# Fitting a Two-Helix Face to EACC1: A Worked Example in Interface Design

## The problem the site poses

The target is the effector-associated constant component EACC1 from Luteipulveratus sp. YIM 133132. The site considered here lies mostly on its helices, and its chemistry is mixed. Greasy side chains such as I74, M77 and V117 sit among acids such as E73, D110 and E118, with small or polar residues such as S65, G66 and T69 nearby. A binder must cover the greasy parts without stranding the charged ones.

Target sequence: MEPTPIQLTIVPGSNRYDEDDERWYGQVAGLRTELASQVGLAPPSPGPPGTKGLLDETIVALGTSGAITATVEIVRMFLARDRTRTVDLVWTDAQGQERRFHATADNASDDTLTPVVESIAKQVASS

The binder is a small helical protein of 64 residues, and it meets the target mainly through its helices 2 and 3.

Starting design: SDFEEFIRNSENFERLMSILAAYYFALKEYREKYGGELAEEIKEIEKFLFKLASDIARLYIRLQ

Predicted structure:
């Protein structure tokens, strides 16, 4: 029987660059490329009307422990390279509630992401 | 190394990560139900397994 993947929405942000800055766009594209290469992207959702060529969010399908852990490690590495970067992680829990976690360089190290990884991994294993 | 060659294969990576996750959650459940005097020691094993999984994922990413 095929597991039911969880869609995790990954929304990068910057405390330094405006969202249309070419330098920031390059950083966001790099993150998206790494996630696509290592984890694979969920089918794209339509953006808000008027969103053109801006990839302000990336959706990954997390159906395995490897995909979950690799995704989180890619996010941690992204945050570690520039302390002005942020990432919002958004998913729907088993009860249908939207969950959000705001990750920064300060809170993405060590054990702060462990509960997020555990929650998603447990949800995937239960499905 | 032999381990690096093994883990470079995504199927092997996924199998190993699945095994680590299974042990992690089995230990956590055991600790919550029967941990008693050994609870802190079991928690340290859980931390080790989580860190090991993270280290393996970083290695996998680096090898691609």

All structures and binding outcomes here are computed; none has been measured. Each trial applies its edits to the best design so far, called the parent.

## Helices 2 and 3 across the site

Trial 1 makes a single edit on helix 3, F50Y. Predicted binding is reduced, so the starting design remains the parent. F50 lies against the target's T114 and V117, and Y50 touches the same two residues. The aromatic ring is retained, so the likely cost is the added hydroxyl, a polar group placed beside the greasy V117.

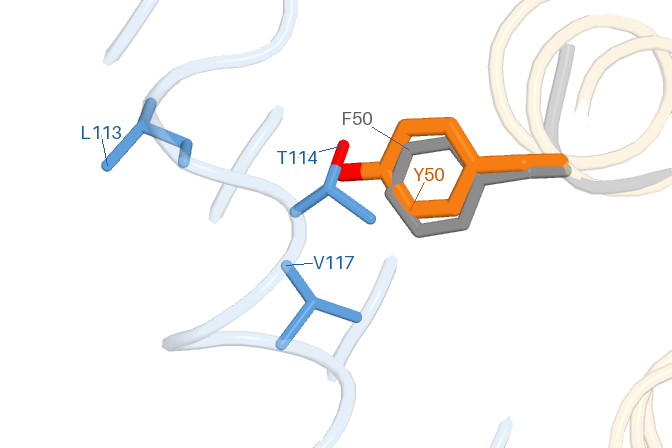
Close-up of F50Y near target residues L113, T114 and V117, with the old side chain in gray, the new one in orange and the target in blue. The close-ups each come from a single predicted structure, whose polar contacts are dashed; the text goes by what most predictions agree on, which may be fewer bonds.

Trial 2 combines two edits on helix 2, F13S + K28L. The pair is predicted to be severely harmful, and the parent stands. In the parent, F13 covers the target's G66 while K28 forms a salt bridge with E118. With both changed, the model finds no reliable placement for the binder. Leucine cannot pair with an acid and serine is much smaller than phenylalanine, so either loss could contribute; the trial does not separate them.

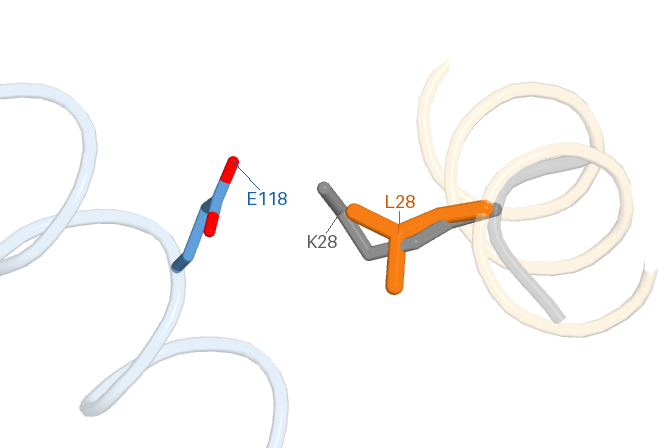
Close-up of K28L, laid onto the parent's pose, beside target residue E118.

Trial 3 turns to helix 3 with R58N + I61V. The edited design is far less likely to bind, by the model, and is not carried forward. The parent's R58 packs against the target's E73 and forms a salt bridge with it, while I61 nestles against A70, I74 and M77. Neither set of contacts can be traced in the edited design, whose pose is uncertain. Asparagine has no charge to offer E73, which probably matters, though the smaller valine may also play a part.

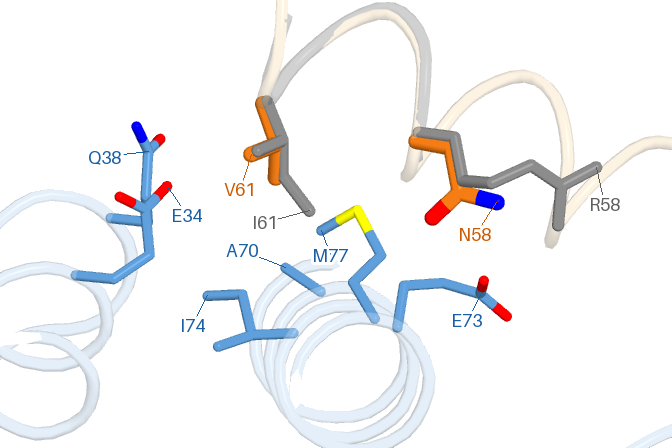
Close-up of R58N and I61V, laid onto the parent's pose, with target residues E34, Q38, A70, E73, I74 and M77.

Trial 4 stays on helix 3 with A53R + Y60H. It underperforms the parent in silico, and the parent is kept. Both positions are at the margin of the interface: A53 only grazes the target's T69, and Y60 only grazes Q38. Arginine and histidine do no more than that, so the contacts do not explain the decline.

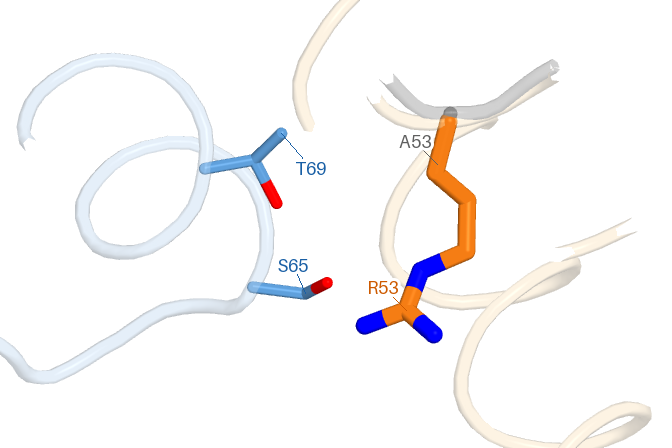
Close-up of A53R near target residues S65 and T69.

Trial 5 returns to two positions already met, now as R58E + I61S. The pair is predicted to diminish binding greatly, and the parent does not change. Here the positive partner of the target's E73 becomes a negative one, and the greasy residue facing A70, I74 and M77 becomes small and polar. The model gives no trustworthy pose. Like charges repel, so glutamate opposite E73 is a plausible cause, but I61S could be harmful too.

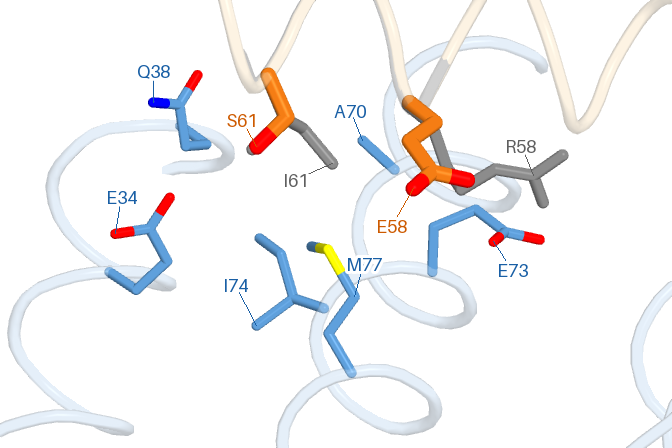
Close-up of R58E and I61S, laid onto the parent's pose, with target residues E34, Q38, A70, E73, I74 and M77.

Trial 6 edits neighbors near the start of helix 2, F13M + E14L. Predicted binding is much reduced, and the same parent goes forward. F13 rests on the target's G66. E14 does more: its side chain hydrogen-bonds to T64 and to the backbone of G66, and it packs against both residues. The edited binder has no dependable pose. Leucine cannot make those side-chain hydrogen bonds, which may account for much of the loss, although F13M is not ruled out.

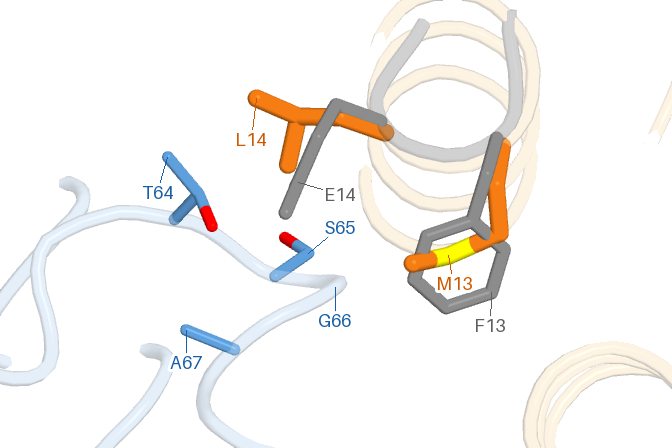
Close-up of F13M and E14L, laid onto the parent's pose, with target residues T64, S65, G66 and A67.

## From T114 and V117 to I74 and M77

Trial 7 makes one edit on helix 3, F50M. It outperforms the parent in silico and becomes the new parent. M50 keeps the packing on the target's T114 and V117 that F50 had. A flexible, greasy side chain without a ring seems to suit this spot, whereas the polar hydroxyl of F50Y did not; the contact list itself shows no difference.

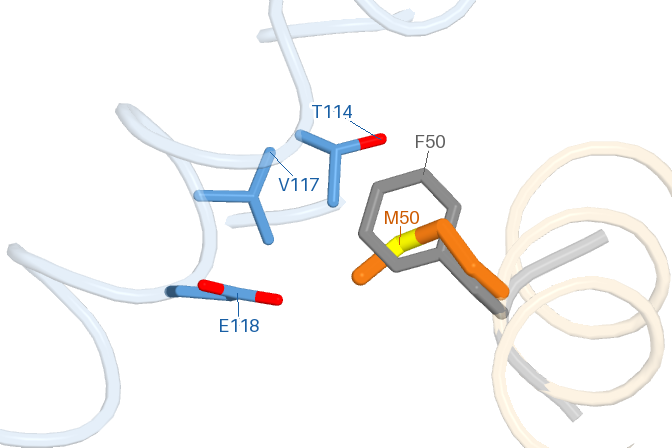
Close-up of F50M near target residues T114, V117 and E118.

Trial 8 is another single edit on helix 3, I61Y. It is predicted to be strongly harmful, leaving the M50 design as parent. I61 packs against the target's Q38, A70, I74 and M77. With tyrosine there, the model no longer settles on a confident complex. Tyrosine is both larger and more polar than isoleucine, and either property could be at fault.

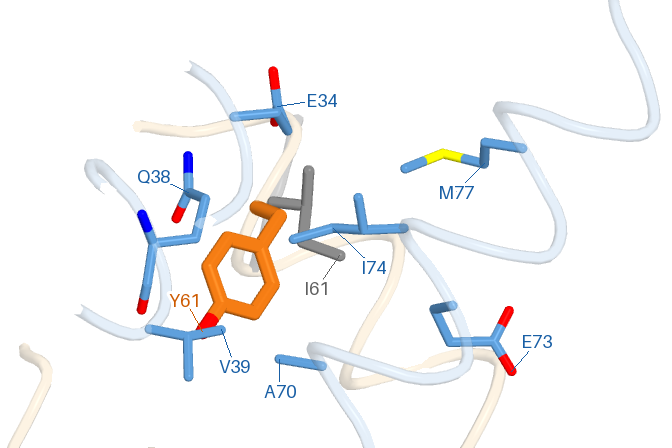
Close-up of I61Y, laid onto the parent's pose, with target residues E34, Q38, V39, A70, E73, I74 and M77.

Trial 9 makes four edits across both helices, S18I + Y24W + S54V + R58V. By the model, the result is far less likely to bind, and the parent holds. Three of the original residues address acids on the target: Y24 hydrogen-bonds to E118 and packs on it, S54 hydrogen-bonds to E73, and R58 forms a salt bridge with E73. S18 merely brushes S65. No reliable pose remains. Valine can neither carry R58's charge nor replace S54's side-chain hydrogen bond, so E73 probably loses its partners, but the four effects cannot be disentangled.

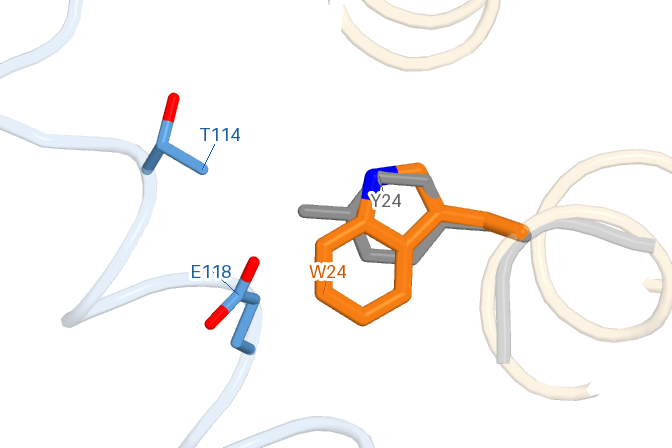
Close-up of Y24W, laid onto the parent's pose, near target residues T114 and E118.

Trial 10 tests I61F by itself. The edit is predicted to diminish binding sharply, and the parent is unchanged. Phenylalanine is greasy, as isoleucine is, yet the modelled complex loses its confident pose and the packing on Q38, A70, I74 and M77 with it. Since F61 lacks the hydroxyl of Y61, the bulk of an aromatic ring is the likelier shared problem.

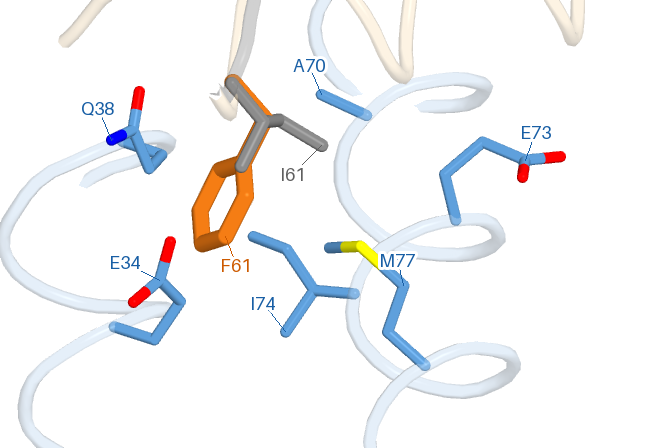
Close-up of I61F, laid onto the parent's pose, with target residues E34, Q38, A70, E73, I74 and M77.

Trial 11 gathers A22V + E44R + M50I + A57V. Predicted binding falls a long way, and the parent stays in place. A22 and E44 have no steady contact with the target, whereas M50 packs on T114 and V117, and A57 on T69. The model offers no secure arrangement for the new set. Valine's extra bulk at position 57 may crowd T69, but M50I touches the interface as well, so the cause stays open.

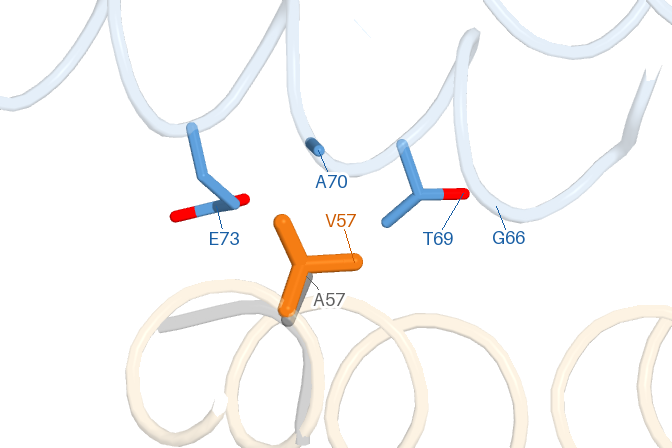
Close-up of A57V, laid onto the parent's pose, with target residues G66, T69, A70 and E73.

Trial 12 pairs I45M + A57V, both on helix 3. The design underperforms by a wide margin in silico and is set aside. Position 45 has no steady target contact before or after. The binder, however, is modelled in a different pose: A57 packs on the target's T69, but V57 lies against E34 and Q38. The larger side chain at 57 may disfavor the original fit, though I45M is not excluded as a contributor.

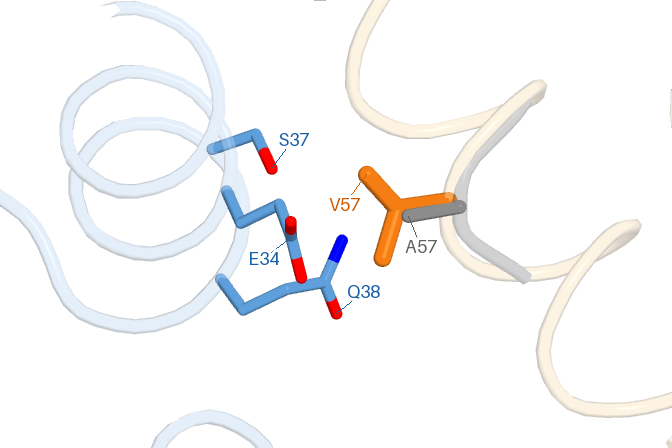
Close-up of A57V, with the old binder laid onto the new pose, near target residues E34, S37 and Q38.

## The charged partners of E118 and E73

Trial 13 changes one basic residue on each helix, K28A + R58K. The combination is predicted to be very harmful, and the parent remains. K28 forms a salt bridge with the target's E118, and R58 forms one with E73. Alanine abandons the first charge, while lysine keeps the second. The missing charge at 28 is thus a reasonable suspect, but with no confident pose to inspect, R58K cannot be cleared.

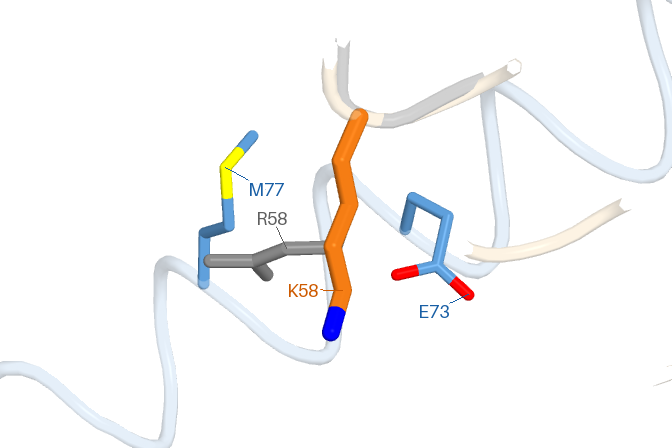
Close-up of R58K, laid onto the parent's pose, near target residues E73 and M77.

Trial 14 applies F25Y + R58P. Predicted binding is drastically reduced, and the parent survives. F25 covers the target's E118, A121 and K122 from helix 2; R58 pairs with E73 from helix 3. The edited pose is unreliable. Proline disfavors a helix and also removes the charge, making R58P the more obvious hazard, though the effect of F25Y remains unknown.

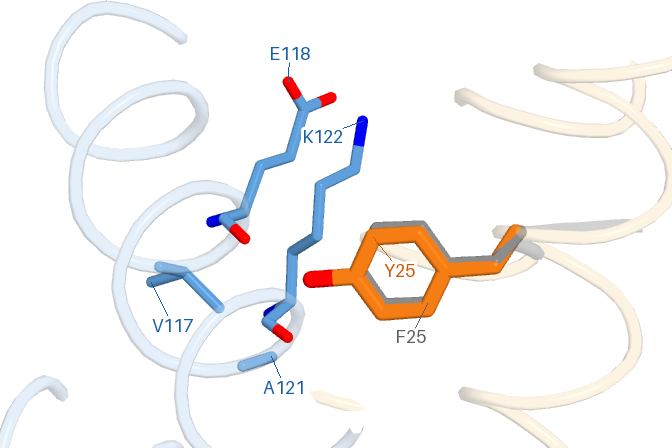
Close-up of F25Y, laid onto the parent's pose, with target residues V117, E118, A121 and K122.

Trial 15 isolates a position on helix 2 with K28I. This edit alone is predicted to be severely harmful, and the parent is retained. The salt bridge to the target's E118 has no counterpart, because isoleucine is uncharged, and the model is left without a confident pose. The result fits the earlier failures of leucine and alanine here, each of which came with a second edit.

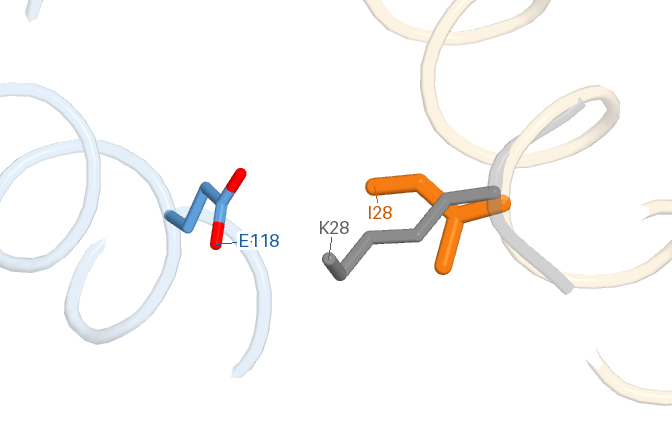
Close-up of K28I, laid onto the parent's pose, beside target residue E118.

## From S65 and T69 to Q38, and the far side

Trial 16 brings together S10K + M17Q + E29D + Y60R. The set is predicted to boost binding and becomes the new parent. Q17 keeps M17's packing on the target's S65, G66 and T69 and adds a hydrogen bond to T69. R60 hydrogen-bonds to Q38, which Y60 only grazed, and the unedited S54 now packs on E73. K10 and D29, like the residues they replace, have no steady contact. The new polar contacts offer a plausible reason, but credit belongs to the set.

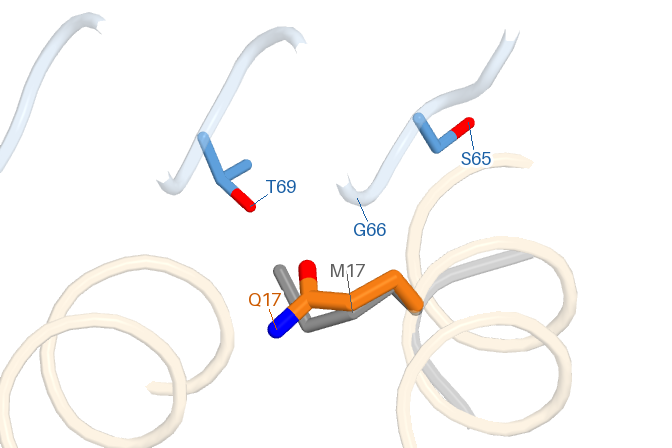
Close-up of M17Q with target residues S65, G66 and T69.

Trial 17 edits helix 3 at L38D. Predicted binding is essentially unchanged, so the edit is not carried forward. Neither L38 nor D38 has a steady contact with the target, which fits the result: even a swap from greasy to charged is predicted to be harmless here.

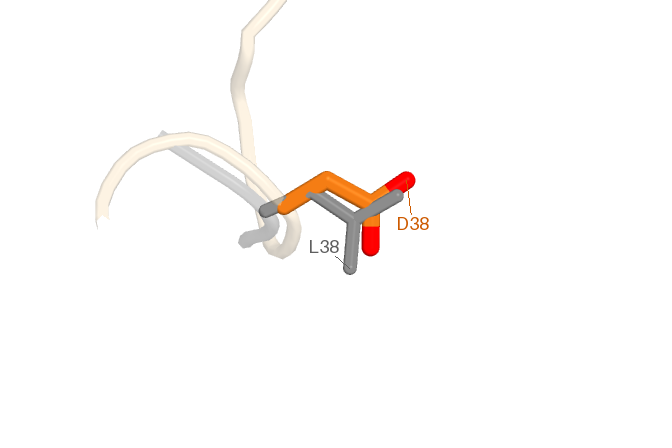
Close-up of L38D, where no target residue is close enough to be drawn.

Trial 18 joins two helix 2 edits, E14D + A21L. The pair outperforms the parent in silico and replaces it. D14 keeps the hydrogen bond to the target's T64 and the packing on it, but gives up both contacts with G66. L21 packs on S65, which A21 only skimmed. Elsewhere, Q17 no longer packs on T69, S54 on E73, or I61 on A70. The contacts therefore do not clearly explain the gain, and neither edit can claim it alone.

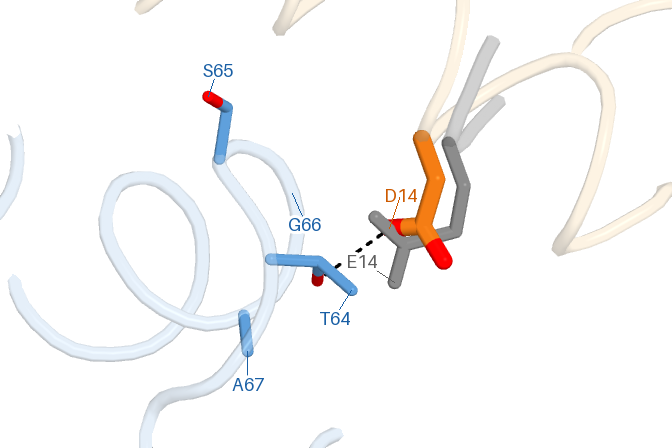
Close-up of E14D with target residues T64, S65, G66 and A67.

The design from trial 18 is the overall best, with a large predicted improvement over the start. It carries S10K, E14D, M17Q, A21L, E29D, F50M and Y60R.

Final design: SDFEEFIRNKENFDRLQSILLAYYFALKDYREKYGGELAEEIKEIEKFLMKLASDIARLRIRLQ

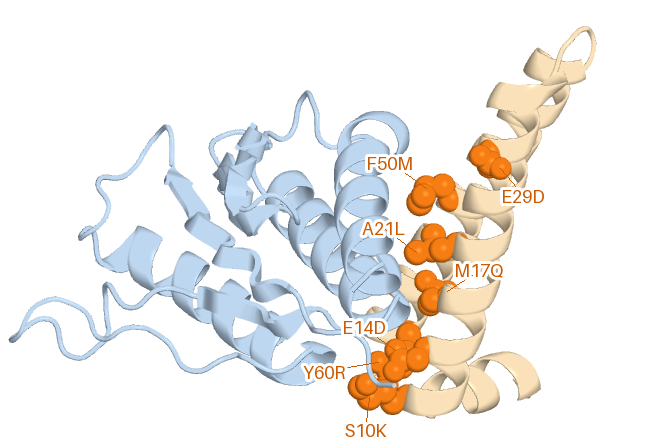
The whole final complex, with the target in pale blue, the binder in pale orange and the side chains that differ from the start as orange spheres.

## What this target wants from a binder

The predictions favor a binder that answers the target's acids with bases. Position 28 needs a positive charge for E118: isoleucine fails there alone, and leucine and alanine fail in pairs. Arginine at 58 is the best-supported choice opposite E73. Every replacement tried there, even lysine, accompanies a large predicted loss, but always alongside other edits. The final model also pairs the binder's K51 with D110, a contact no trial tests.

Between these charges, the greasy contacts call for particular shapes. Position 61 favors isoleucine against I74 and M77. Tyrosine and phenylalanine each fail alone, while valine and serine fail only in company. Position 50 favors methionine beside T114 and V117 over phenylalanine, with tyrosine worse still; isoleucine there remains unresolved. Alanine is the cautious choice at 57, since valine appears in two failed combinations.

Near T64 to T69, polar side chains are welcome. Aspartate at 14 and glutamine at 17 both belong to improved sets, while leucine at 14 appears in a failed pair. Leucine at 21 and arginine at 60 also come from improved sets, so their separate worth is unproven. F13, Y24 and F25 are best kept for now, because their replacements were tried only in failing combinations. Away from the interface, position 38 appears free to vary.

The main things to avoid, then, are losing the charge opposite E118, placing an aromatic ring at 61, and disturbing R58 or A57 without testing that edit alone.